# Reshaping a minibinder against Ybl138

The starting design was a 67-residue minibinder whose second and third helices lay against a largely helical surface of Ybl138, from Escherichia coli.

Target sequence: MGRFQDGFRNGKKNIVSYYGNLLRVYLSSPVWSLVNYSLRHSQLESVSGFIAYRQKQMHTLKEIIAKPRLTGREFHDVRKIISQQVSYYDTLRSLDPENKEALQISRFLAAINGLMGDKHDDMVADDMENRQSYDAPMALDSDIRQRLELLISRFPL

Starting binder: PTPIEKLIDRLIRSLEKYPTDKRVIKIVELYLQVLIFFFNQFSEEEKEKVRELYKLWKKLKEEVEAQ

Along the binder's second helix, I27 rested on target Y26, L27 and W32, while F37 sat among target F50, R54, Q84 and Y88. Binder I36, F39 and the third helix gathered around target L95. Every structure and change in binding we will see was predicted, not measured.

## L11→F, K26→A and F39→R

In this first variant, predicted recognition of the target was far poorer than in the starting design. No reliable pose emerged. Binder L11 had lacked a steady contact, but K26 had touched target L22 and Y26, and F39 target T91 and L95. Arginine may have suited that greasy patch poorly.

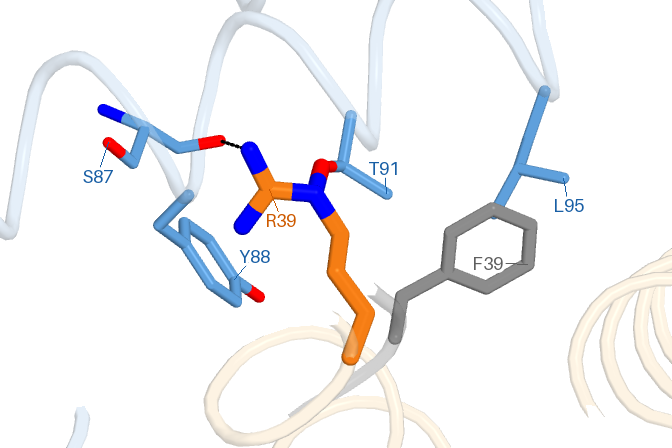
F39→R near target S87, Y88, T91 and L95, with the old side chain gray, the new one orange and target residues blue. The close-ups each come from a single predicted structure, whose polar contacts are dashed; the text counts only contacts that most of the models share.

## I36→W, R51→T and Y54→R

Carrying these substitutions, the design was predicted to be a far weaker binder. It found no convincing placement. All three original residues had touched target L95, and Y54 had also hydrogen-bonded to target D96, so one cluster was probably disturbed from several sides.

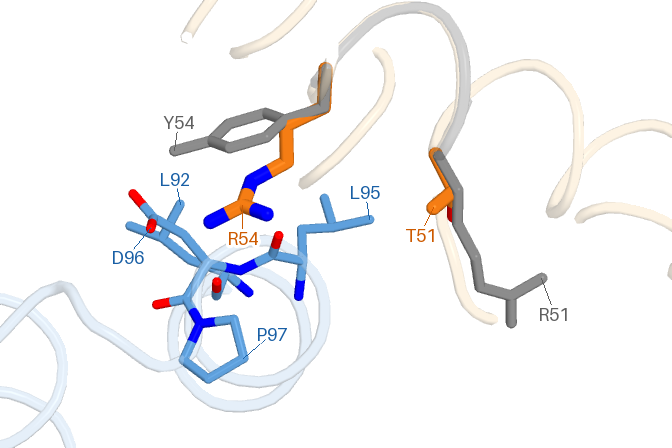
Y54→R and R51→T, laid onto the earlier pose, beside target L92, L95 and D96.

## I27→V, V34→I and F38→H

Following these substitutions, modelled binding was enhanced, and the variant became the current lead. V27 gave up target L27, while the larger I34 added target L44. H38 left target F50 for L44 and E45, hydrogen-bonding to the glutamate as phenylalanine could not. The pose shifted, bringing first-helix P3 and I4 against target H41, S42 and L44. No single substitution could take the credit.

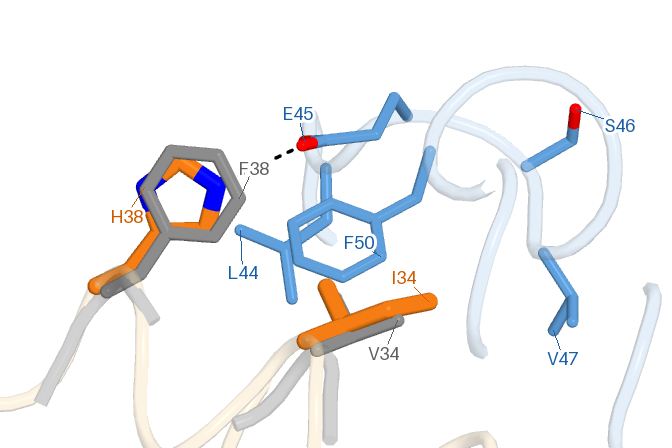
V34→I and F38→H beside target L44, E45, V47 and F50.

## Q33→K

Per the model, Q33→K probably boosted affinity, and it was carried forward. Like the glutamine, the lysine only grazed target F50 and Y88. Elsewhere, binder F37 gained contact with target R54, and binder K58 lost packing against target D96. The lysine's own contacts did not explain the gain.

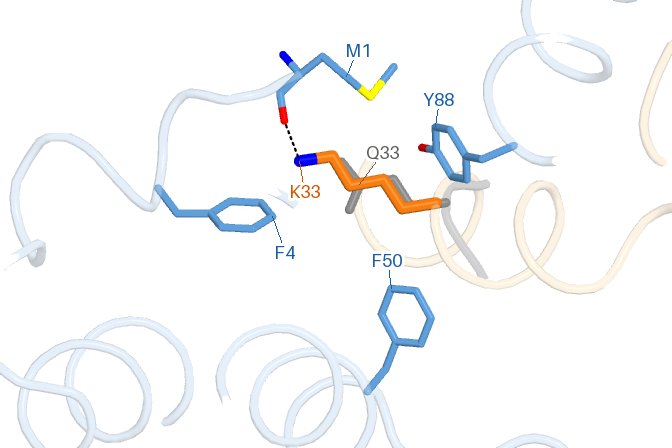
Q33→K near target F4, F50 and Y88.

## A66→K

In the A66→K variant, computed recognition roughly equalled that of the current lead, which was retained. Neither residue, near the end of the third helix, made steady contact with the target.

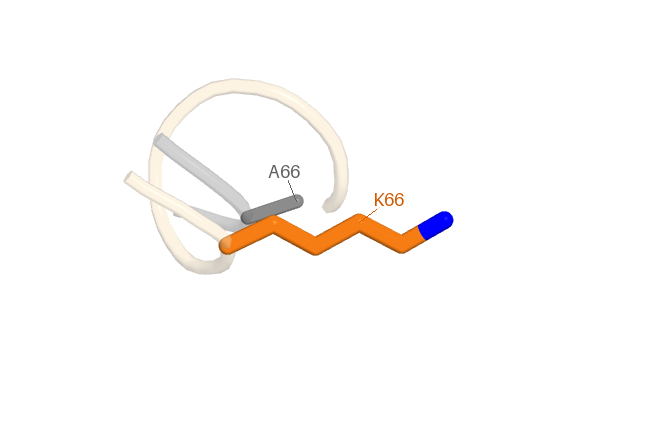
A66→K, with no target residue close enough to draw.

## P3→E, L7→F and K33→T

With these changes, the design was expected to bind more weakly than the current lead. E3 stayed against target H41 and S42, F7 added target L44, and T33 settled against target F4, F50 and Y88. Binder L30 lost target V47, but the contacts gave no clear reason for the decline.

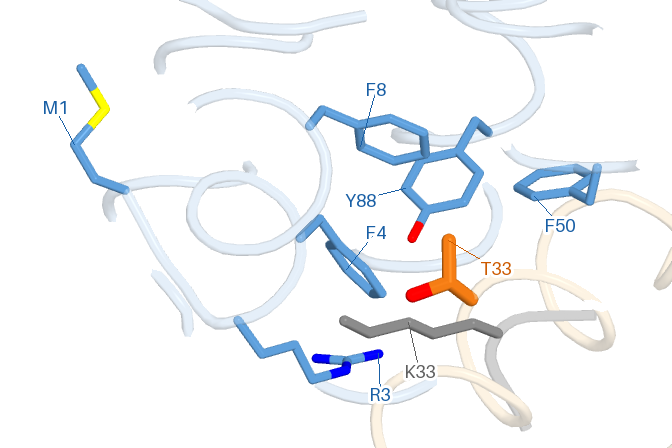
K33→T near target F4, F50 and Y88.

## P3→A, F37→I and Y54→I

After this round's substitutions, predicted binding was sharply reduced. The model could not place the binder with confidence. Two well-packed aromatic rings had gone, along with Y54's hydrogen bond to target D96, and the shorter isoleucines plausibly could not fill in.

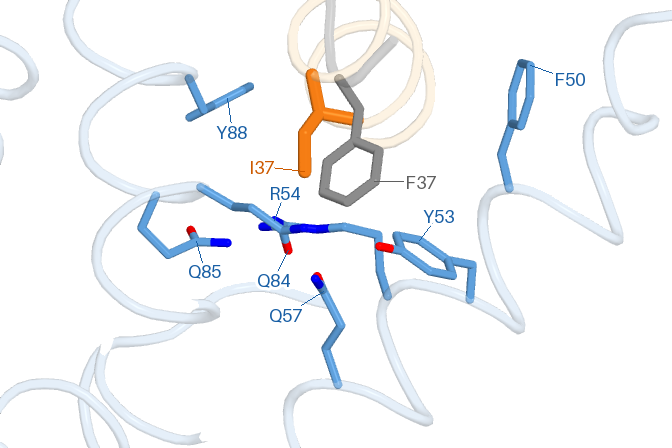
F37→I among target F50, R54, Q84 and Y88.

## Y18→W, F37→R and N40→Q

According to the model, this combination greatly lowered affinity. W18 still touched target V31. R37 left the phenylalanine's site for target Y53 and a salt bridge with target E45, while the longer Q40 lost the hydrogen bond to target S87. The new charge pair apparently could not compensate.

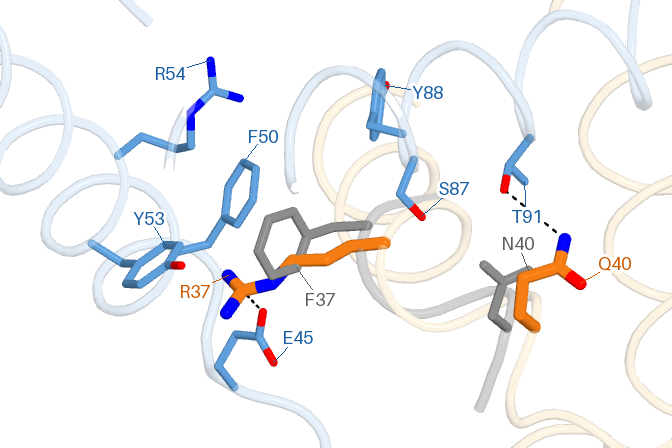
F37→R and N40→Q near target E45, Y53, S87 and T91.

## I4→L, K33→F and F39→Q

Here, predicted recognition was much poorer than in the current lead. F33 packed against target F50, Y88 and L157, but L4 lost target L44. The polar Q39 let go of target L95, as did binder V50 and Y54, and N40 lost its bond to target S87. That end of the interface seemed to loosen.

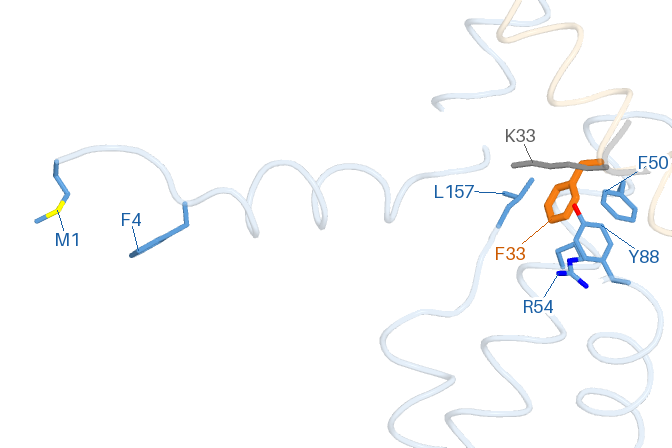
K33→F near target F50, Y88 and L157.

## Y18→T, F37→P and F39→V

Carrying this trio, the design was probably a much weaker binder in the model. No dependable pose formed. Both phenylalanines had lain against the target, and their replacements were smaller. Proline, lacking a backbone NH, may also have distorted the second helix.

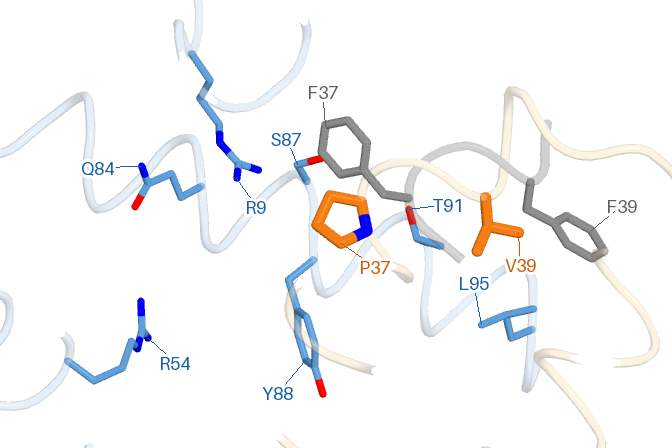
F37→P and F39→V near target R54, Y88, T91 and L95.

## L7→S, L30→F and F37→E

Following these substitutions, computed binding fell steeply. S7 lost target S38, while F30 added target L23. E37 kept target F50 and formed a salt bridge with target R54, but no longer reached target Q84 or Y88. Again, a charge pair seemed a poor trade for aromatic packing.

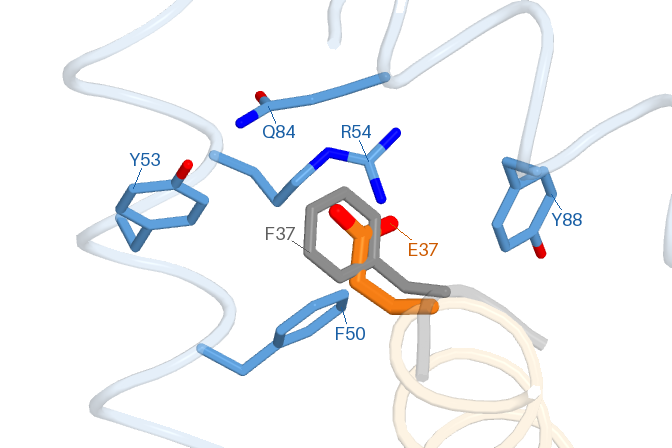
F37→E among target F50, R54, Q84 and Y88.

## R10→K, K33→A and I36→F

Per the model, these substitutions probably lowered affinity a great deal. K10 preserved the hydrogen bond to target S38, and A33 touched target F50. F36 added target L92, while binder V50 lost target L95. The bulkier ring may have crowded this patch, though it was never tested alone.

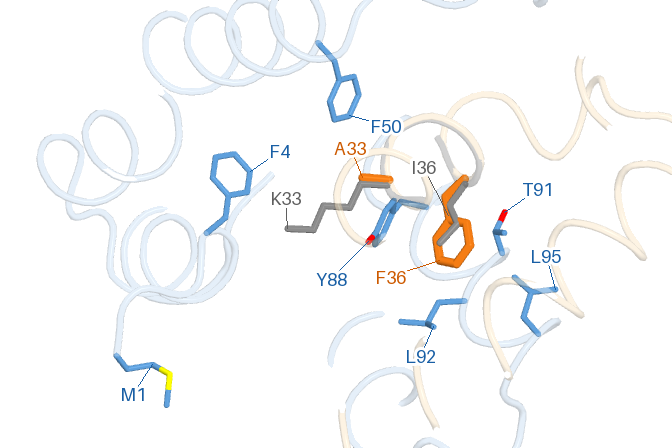
I36→F and K33→A near target F50, Y88, L92 and L95.

## T2→S, S14→I and L30→E

In this variant, predicted recognition improved, making it the current lead. Position 2 remained without steady contact. I14 offered target W32 a more hydrophobic partner than serine, and E30 exchanged packing on target V47 for a hydrogen bond to target Y19. Binder Y31 also gained target L27 and W32. Any of these might have helped.

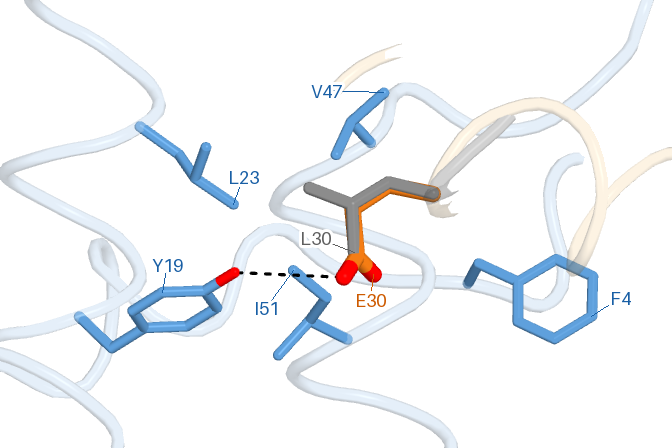
L30→E near target Y19, L23 and V47.

## Y18→M

Carrying Y18→M, the design was predicted to bind much like the current lead, which stayed. The loop tyrosine had only brushed target V31, and methionine made no steady contact. Binder E30 lost its bond to target Y19, suggesting that this bond was not essential.

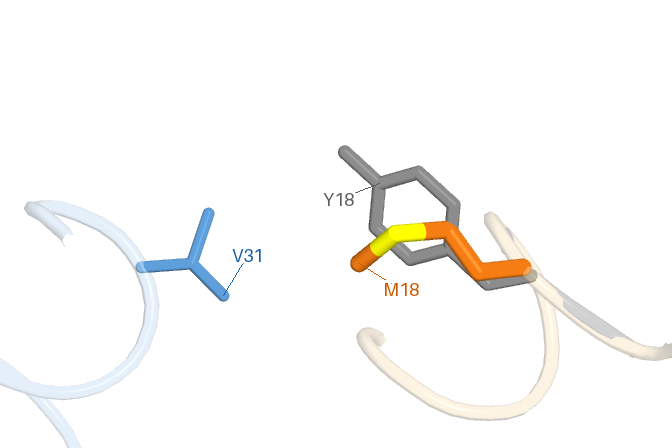
Y18→M near target V31.

## F37→E

Following F37→E alone, modelled binding was greatly reduced. The phenylalanine had packed against target F50, Y53, R54, Q84 and Y88; glutamate kept only F50. This isolated position 37, where a largely aromatic site probably favored a ring over a charge.

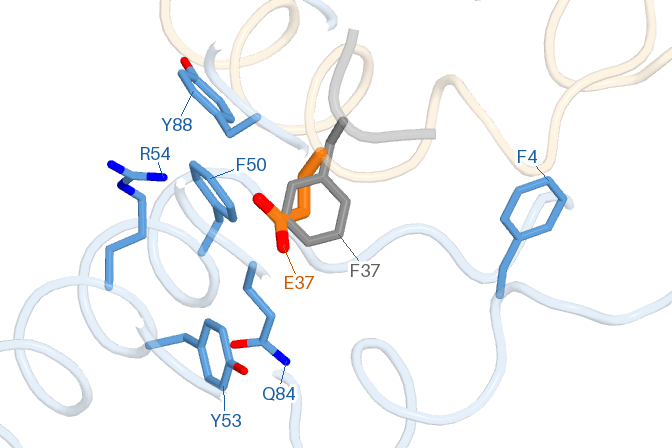
F37→E among target F50, Y53, R54, Q84 and Y88.

## Y31→F, K33→Q and F39→Y

In the model, these substitutions left affinity about unchanged, and the current lead was kept. F31 lost target W32 and the hydrogen bond to target N36, but retained its other packing. Q33 hydrogen-bonded to target R54, which binder F37 no longer packed against. Y39, still aromatic, held target T91 and L95.

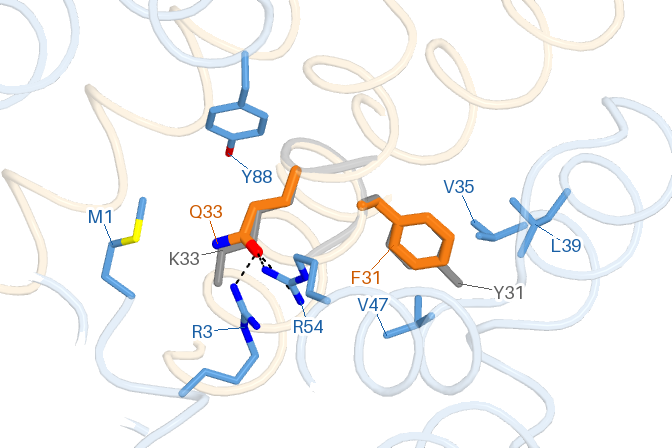
Y31→F and K33→Q near target V35, L39, V47 and R54.

## What this target wants from a binder

The best design combined T2→S, S14→I, I27→V, L30→E, Q33→K, V34→I and F38→H. It had a confidently modelled interface and was predicted to bind far better than the start.

Final binder: PSPIEKLIDRLIRILEKYPTDKRVIKVVEEYLKILIFHFNQFSEEEKEKVRELYKLWKKLKEEVEAQ

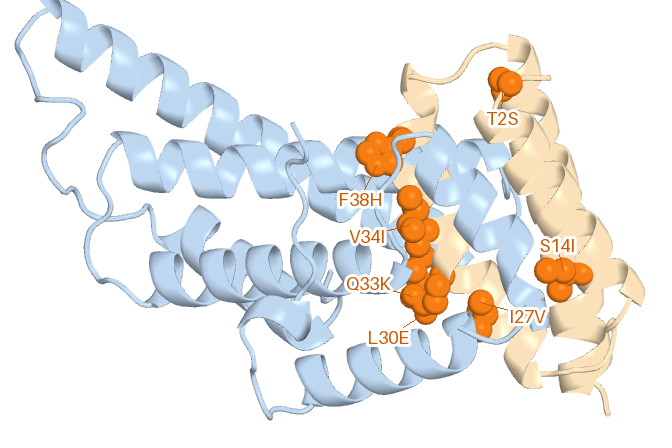
The final complex, with the target pale blue, the binder pale orange and side chains that differ from the start as orange spheres.

Most clearly, the predictions favored phenylalanine at binder position 37, against target F50 and Y88. With less certainty, since substitutions came in groups, they favored I36, an aromatic residue at 39 and Y54 around target L95, with N40 bonding to target S87.

Elsewhere on the binder, they favored hydrophobic side chains at 14 and 27 against target W32, an aromatic ring at 31, isoleucine at 34 beside target L44, and a polar partner at 38 for target E45. Binder positions 18 and 66 appeared tolerant.

The predictions disfavored charge or proline at 37, as well as variants with extra bulk at 36 or a nonaromatic residue at 39 or 54. New contacts were no guarantee of better predicted binding, especially when they came at the cost of aromatic packing.